The target is a bacterial ABM domain-containing protein. Its site spans a set of strands, the helices beside them and several connecting loops.

Target sequence: MATAVVVQYRTRPGAAEENQRSIERVFGELAELHPEGLRYTALRMPDGVGFVHVAIVEGETALTDLPAFREFQAGAADRMAEPPVVTRAAVIGAYHP

The binder is an antibody Fv, starting from: VH: QVQLQQSGPRLVRPSQTLSLTCAISGDSVSSADYEWSWIRQSPSRGLEWLGRTSYIFGWVNDYAVSVKSRITVNPDTSRNQFTLQLNSVTPEDTALYYCARANIFSESAYFDYWGQGTLVTVSS VL: QSALTQPASVSGSPGQSITISCTGTSSDVGGVGGATWYQQHPDKAPKVLLYYASKRPSGVSSRFSGSKSGNTASLTISGLQAEDQADYHCSSETSSNGIVFGGGTKLTVL

Predicted starting complex, target first:
Amino acid sequence: MATAVVVQYRTRPGAAEENQRSIERVFGELAELHPEGLRYTALRMPDGVGFVHVAIVEGETALTDLPAFREFQAGAADRMAEPPVVTRAAVIGAYHP
Amino acid sequence: QVQLQQSGPRLVRPSQTLSLTCAISGDSVSSADYEWSWIRQSPSRGLEWLGRTSYIFGWVNDYAVSVKSRITVNPDTSRNQFTLQLNSVTPEDTALYYCARANIFSESAYFDYWGQGTLVTVSS
Amino acid sequence: QSALTQPASVSGSPGQSITISCTGTSSDVGGVGGATWYQQHPDKAPKVLLYYASKRPSGVSSRFSGSKSGNTASLTISGLQAEDQADYHCSSETSSNGIVFGGGTKLTVL
């Protein structure tokens, strides 16, 4: 059974657009590099400032090897309204049409 | 190679604050891949996880319920280290204290690198 | 004392197999993440043997294997060797984002 790492947080008002742009750069790099053993989804919530990241991990993954991820990480603390919540969850199903 | 080097006093009087430092080499305390924990060991209680700090899009702390009211774990990025502060200690806090690293992006938590251990005695 | 229950001691002869149990609740061993097992020799820090109930990190002998059923995890050591004489600890993530350990098991190789 696979495990998902779920990170939930909210940005300060006014920081959400930069947060989204930084995440989009990470996904641009992922689309080119295609690292194995990682399935990753990032979501922006309807309130415009909430974000959810879901990473399904099989094996070892080092996200900080990605330059865009290091850039996202370096700026993230300044954008957060409160500390993120991190949870490990069991994957009970995943479907990709 | 990753190494965790501990320092701090070995004798603390009751009611005072126990403070320990874990210096990290070969890695960064602010890496989003890792969690940094304090764990202690005593003959009567065995191994006991106390708390952790991690940098995942911002600093996150989690503490064991048994010590939550007395504990703080602080990262220090400029010195690449993290500290344990345990307030209002009693002789029950006498133990061998370890710092340890865990990878956030593994299927379950396990501590792959440990410090050398610091035996702290709480006594008058 | 400890949140997870392990036998206090176990013994075996060289070449034999032994099993150490770790029993918790649905909020820890029975939940997400499975159990983790550590070996600890005297005056040394613990060393991980298994995580996620049965996965071995790189460099850990295949003589160590693990399983989980319900709220109980098991560590099996096959082909016992003298250097296996050590303390063995189980741990688990909890539903409250913490980690708990068992009381430890002292293995004697006769």

All structures and binding effects here are inferred by computation, and none is measured. Binder residues carry H: for the heavy chain or L: for the light, target residues have no prefix, and numbering is sequential along each chain. Each variant is built on and compared with the reference, the best design so far.

Variant 1 changes H:serine 31 to alanine and L:tyrosine 52 to arginine. The serine grazes Thr64, and the tyrosine hydrogen-bonds to the Met1 backbone. Carrying both replacements, the binder is about unchanged in predicted binding, so the start remains the reference. H:Ala31 stays marginal, while L:Arg52 keeps the backbone bond and rests against Met1, suggesting that either side chain can serve there.

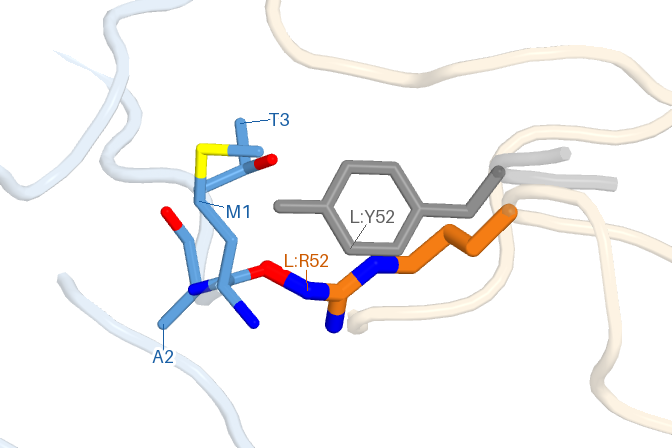
L:tyrosine 52 to arginine near Met1, Ala2 and Thr3, with the old side chain gray, the new one orange and target residues blue. These views use one predicted model apiece and draw its polar contacts as dashes; only those that persist from model to model count as bonds in the text.

Variant 2 changes H:asparagine 103 and H:alanine 109 to proline, both in CDR-H3. The asparagine backbone hydrogen-bonds to Arg88, which the alanine only brushes. The pair is predicted to make the binder more potent at binding and is carried forward. H:Pro103 keeps the bond, H:Pro109 lies against Arg88, and H:Ser106 gains a hydrogen bond to it. Proline restricts the backbone and may hold the loop in shape against this strand, though neither replacement is tested alone.

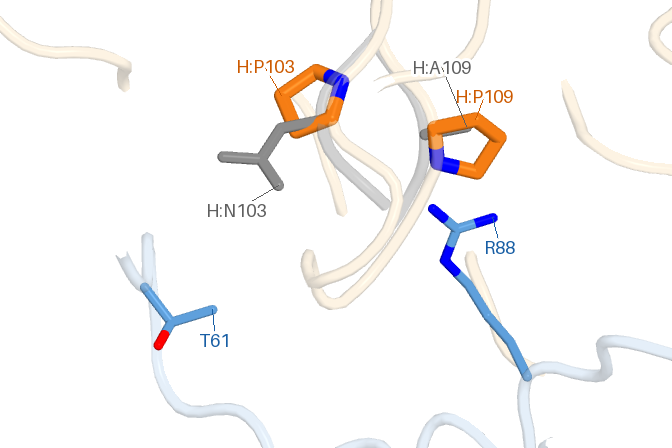
H:asparagine 103 and H:alanine 109 to proline, with Thr61 and Arg88.

Variant 3 changes H:proline 109 and L:valine 32 to glycine. The proline contacts Arg88, and the CDR-L1 valine covers Ala89 and Ala90. This sequence is modelled to bind more loosely and is set aside. H:Gly109 has no lasting contact, and L:Gly32 only skims Met1 and Ala90. Lost nonpolar surface and greater loop flexibility are both plausible costs.

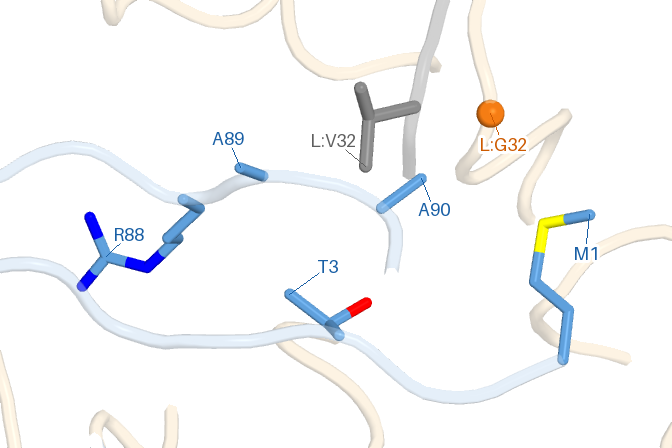
L:valine 32 to glycine, with Met1, Arg88, Ala89 and Ala90.

Variant 4 changes H:proline 103 to aspartate and H:phenylalanine 105 to threonine. The proline backbone bonds to Arg88, while the ring sits among Val5, Ala55, Val57, Thr61 and Leu63. Given these replacements, the variant is expected to fall far short of the reference. H:Asp103 loses the bond and forms no salt bridge despite its charge, and H:Thr105 scarcely reaches Val57. A small polar side chain probably leaves this largely hydrophobic patch unfilled.

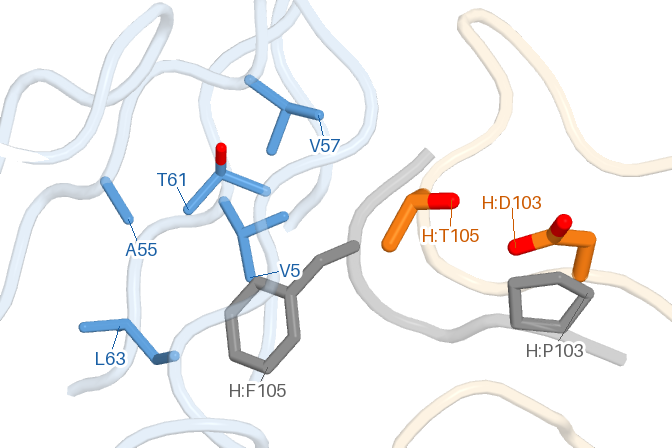
H:phenylalanine 105 to threonine and H:proline 103 to aspartate, with Val5, Ala55, Val57, Thr61 and Leu63.

Variant 5 changes H:phenylalanine 57 to tyrosine and H:proline 109 to alanine. The CDR-H2 phenylalanine occupies a pocket between strand residues Val7, Tyr9 and His53 and helix residues Phe69 and Phe72; the proline meets Arg88. The result is computed to grip about as firmly as the reference, which stays. H:Tyr57 keeps the pocket contacts and adds hydrogen bonds to Tyr40, His53 and Gln73, while H:Ala109 largely releases Arg88. The effects may cancel, or both may be small.

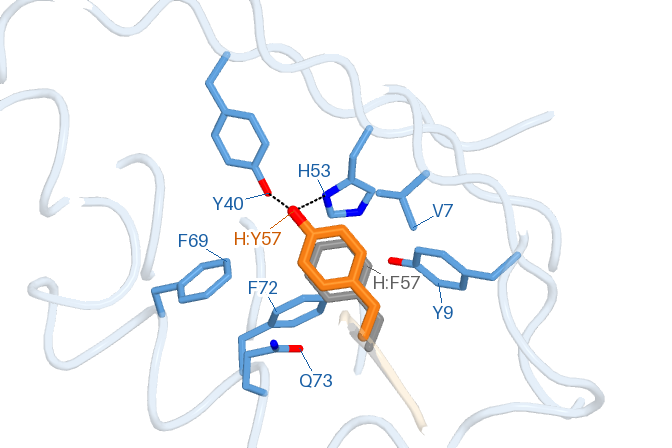
H:phenylalanine 57 to tyrosine, with Tyr9, Tyr40, His53 and Gln73.

Variant 6 changes H:isoleucine 104 to leucine and H:proline 109 to glycine. Both old residues engage Arg88, the isoleucine through a backbone hydrogen bond. With this pair, the binder is impaired in predicted binding. H:Leu104 touches Val5, but it and H:Ser106 lose their backbone bonds to Arg88, and H:Gly109 makes no stable contact. The loop probably sits less well along the strand.

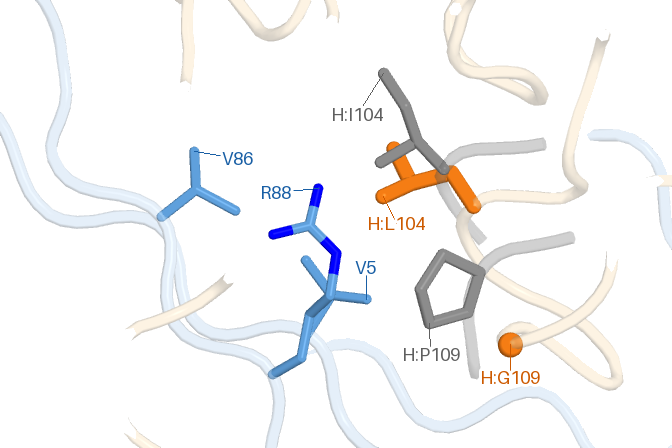
H:isoleucine 104 to leucine and H:proline 109 to glycine, with Val5, Val86 and Arg88.

Variant 7 changes H:phenylalanine 57 to methionine and H:phenylalanine 105 to leucine. These rings occupy the Tyr9 pocket and the Val5 patch, respectively. The replacements are predicted to render the binder far less potent at binding. H:Met57 trades Phe69 for Ala76 and Met80, and H:Leu105 loses Thr61 and Leu63. CDR-H3 also loses backbone bonds to Arg88, which now lies near the like charge of H:Arg52. Hydrophobicity alone seems insufficient to replace both rings.

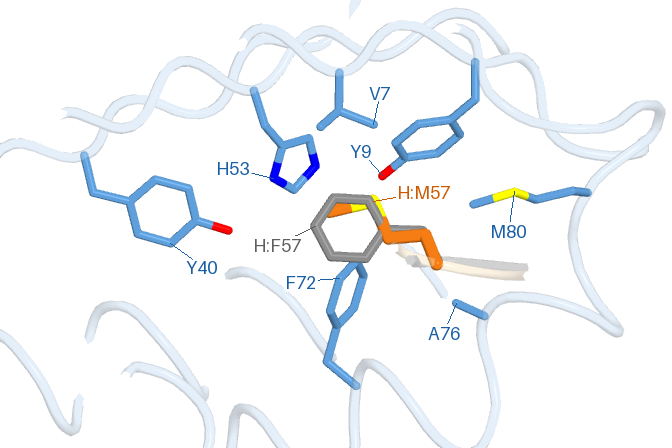
H:phenylalanine 57 to methionine, with Val7, Tyr9, His53, Phe72, Ala76 and Met80.

Variant 8 changes H:serine 31 to threonine and H:tryptophan 59 to phenylalanine. The serine lightly touches Thr64, and the tryptophan skims Pro83 and Pro84. The sequence containing them is modelled to bind more loosely. Neither new residue holds a contact, and the H:Ser106 side-chain bond to Arg88 disappears. Such faint local contacts do not readily explain the outcome.

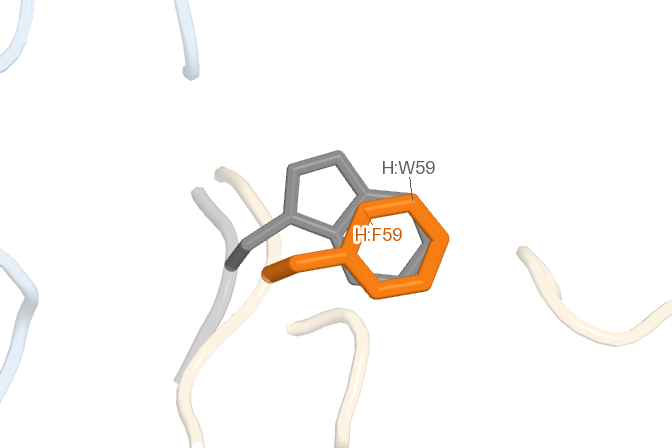
H:tryptophan 59 to phenylalanine, with no target residue near enough to draw.

Variant 9 changes H:phenylalanine 57 to methionine and H:glutamate 107 to serine. The ring fills the Tyr9 pocket; the glutamate contacts Thr3 and Glu58 and hydrogen-bonds with Thr3 and the Gly59 backbone. The variant is expected to fall short of the reference. H:Met57 again reaches Ala76 and Met80, this time leaving both His53 and Phe69, and H:Ser107 only brushes Thr3 and Arg88. Either the altered pocket fit or serine's shorter reach could be responsible.

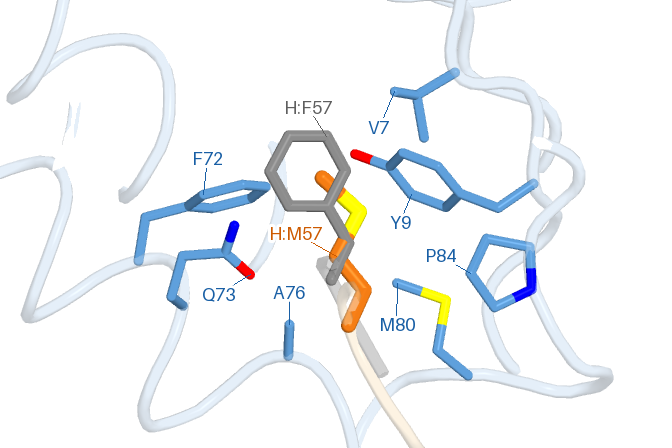
H:phenylalanine 57 to methionine, with Val7, Tyr9, Phe72, Gln73, Ala76 and Met80.

Variant 10 changes H:isoleucine 56 to threonine and H:isoleucine 104 to methionine. The first rests on Val7 and Val86, and the second bonds to Arg88 through its backbone. This yields a binder computed to grip less firmly, leaving variant 2 as the reference. Both positions keep their contacts, so the cause is unclear. A hydroxyl between valines may be unfavorable, as may a more flexible side chain in CDR-H3.

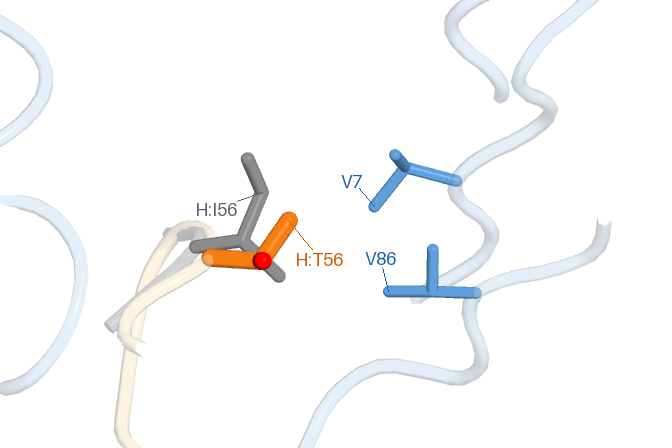
H:isoleucine 56 to threonine, with Val7 and Val86.

Variant 11 changes H:aspartate 33 to glycine and H:phenylalanine 57 to serine. The CDR-H1 aspartate touches and hydrogen-bonds to Thr64, and the ring sits in the Tyr9 pocket. Carrying both, the binder is improved in predicted binding and becomes the reference. H:Gly33 only grazes Thr64, while H:Ser57 keeps Tyr9 and hydrogen-bonds to Gln73. H:Phe105 gains Thr64 and Phe69. Removing the aspartate may let that ring settle against the helices, and the Gln73 bonds may offset the emptier pocket, but the contributions cannot be separated.

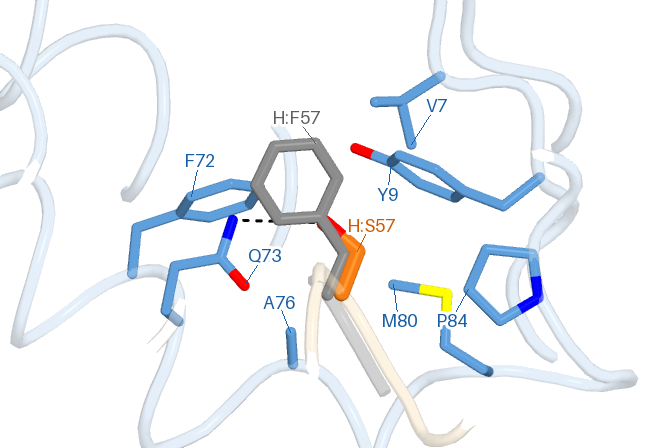
H:phenylalanine 57 to serine, with Val7, Tyr9, Phe72 and Gln73.

Variant 12 changes H:isoleucine 104 to valine and L:valine 32 to glycine. The isoleucine backbone bonds to Arg88, and the light-chain valine lies on Ala89 and Ala90. The pair is predicted to leave the binder less potent at binding. H:Val104 retains its bond, but L:Gly32 hardly reaches Ala90, and H:Phe105 loses Val57. As in variant 3, uncovering the alanines is a plausible cost, again confounded by a second replacement.

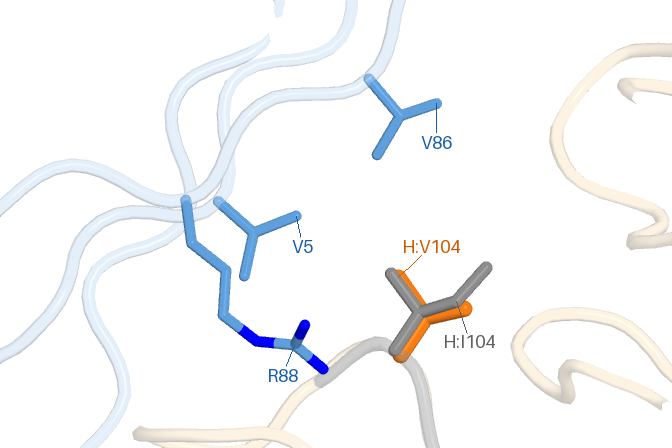
H:isoleucine 104 to valine, with Val5, Val86 and Arg88.

Variant 13 changes H:glycine 58 to phenylalanine and L:glutamate 93 to glutamine. The glycine lightly touches Ala77 and Pro84, and the CDR-L3 glutamate forms a salt bridge with Arg88. This sequence is modelled to bind far more loosely. H:Phe58 gains Met80, Glu82, Pro83 and Pro84, but H:Tyr55 loses its bonds to the Gln73 and Ala77 backbones, and L:Gln93 only brushes Arg88. The added bulk may displace CDR-H2, compounding the loss of the charge pair.

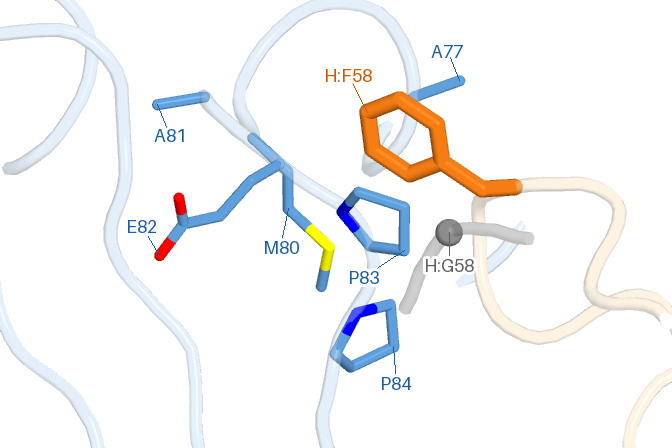
H:glycine 58 to phenylalanine, with Ala77, Met80, Glu82, Pro83 and Pro84.

Variant 14 changes H:serine 54 and H:serine 57 to phenylalanine. The first has no lasting target contact; the second touches Tyr9 and bonds to Gln73. Given these replacements, the variant is expected to surpass the reference, and both are carried forward. H:Phe54 meets Val86, and H:Phe57 refills the pocket while keeping the backbone bond to Gln73. The added nonpolar burial probably outweighs the contacts H:Phe105 loses with Ala55, Leu63 and Phe69, although neither new ring can be credited alone.

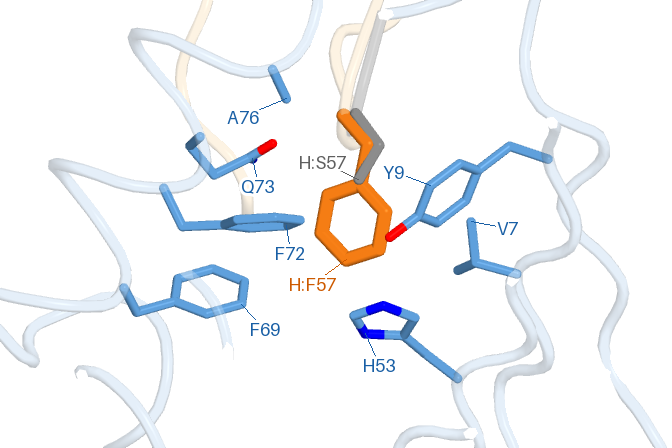
H:serine 57 to phenylalanine, with Val7, Tyr9, His53, Phe69, Phe72 and Gln73.

Variant 15 changes H:phenylalanine 105 to tryptophan and L:glutamate 93 to glutamine. The ring now contacts Val5, Val57, Thr61 and Thr64, and the glutamate pairs with Arg88. The resulting binder is computed to grip less firmly. H:Trp105 gains Ala55 and Leu63 but loses Val57, and L:Gln93 offers a hydrogen bond in place of the salt bridge. The lost charge, shared with variant 13, is a likely contributor, though the larger ring may also fit less well.

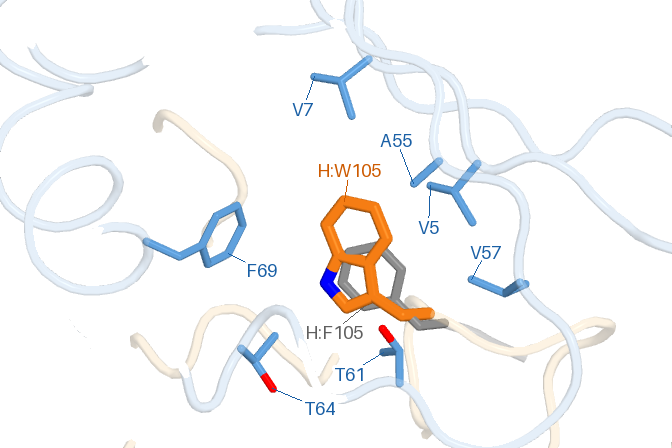
H:phenylalanine 105 to tryptophan, with Val5, Ala55, Val57, Thr61 and Thr64.

Variant 16 changes H:phenylalanine 57 to alanine and H:tryptophan 59 to valine. The phenylalanine fills its pocket, and the tryptophan grazes Pro83. With both replaced, the binder is greatly impaired in predicted binding. H:Ala57 retains only Tyr9 and the backbone bond to Gln73, H:Val59 stays peripheral, and H:Tyr55 loses its bonds to the helix backbone. Alanine offers neither a ring's bulk nor serine's hydroxyl, which may explain part of the drop; the tryptophan may also support the loop.

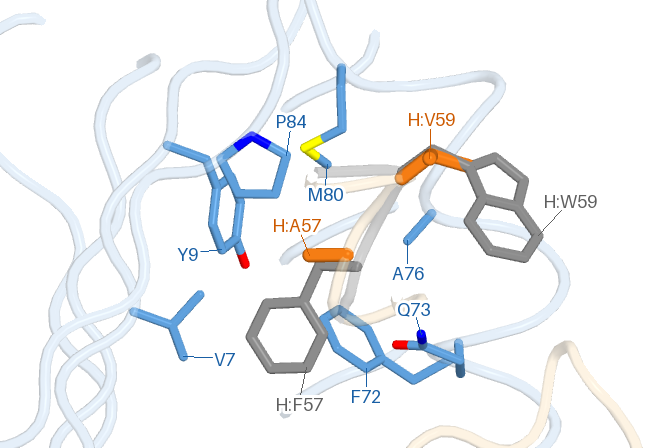
H:phenylalanine 57 to alanine and H:tryptophan 59 to valine, with Tyr9, Phe72, Gln73 and Pro84.

The best design is variant 14, predicted to bind far better than the start. Its net replacements are H:aspartate 33 to glycine, H:serine 54 to phenylalanine, H:asparagine 103 to proline and H:alanine 109 to proline.

Final sequence: VH: QVQLQQSGPRLVRPSQTLSLTCAISGDSVSSAGYEWSWIRQSPSRGLEWLGRTFYIFGWVNDYAVSVKSRITVNPDTSRNQFTLQLNSVTPEDTALYYCARAPIFSESPYFDYWGQGTLVTVSS VL: QSALTQPASVSGSPGQSITISCTGTSSDVGGVGGATWYQQHPDKAPKVLLYYASKRPSGVSSRFSGSKSGNTASLTISGLQAEDQADYHCSSETSSNGIVFGGGTKLTVL

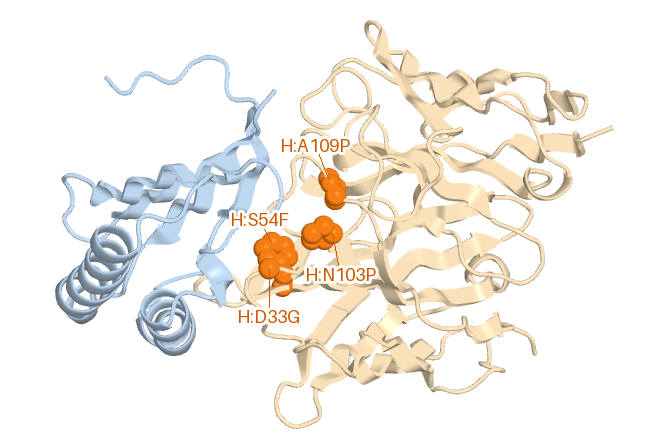
The whole final complex, with the target pale blue, the binder pale orange and side chains that differ from the start as orange spheres.

The predictions favor a binder that places aromatic rings in two hydrophobic areas: H:Phe57 in the Tyr9 pocket and H:Phe105 on the Val5 patch. Tyrosine appears tolerated at H:57, and serine works there alongside H:Gly33, so that ring is not indispensable. Nonpolar side chains suit the neighboring strands, with H:Phe54 and H:Ile56 on Val86 and L:Val32 on Ala89 and Ala90, while H:Tyr55 hydrogen-bonds to the helix at Gln73 and Ala77. Arg88 is best met by a negative charge at L:93 and by backbone bonds from a CDR-H3 carrying H:Pro103, H:Ile104 and H:Pro109.

Because all replacements come in pairs, the cautions are provisional. The predictions disfavor glycine at H:109 or L:32, methionine or alanine at H:57, bulk at H:58 and a neutral residue at L:93, as well as every replacement tried for H:Trp59, H:Ile104 and H:Phe105.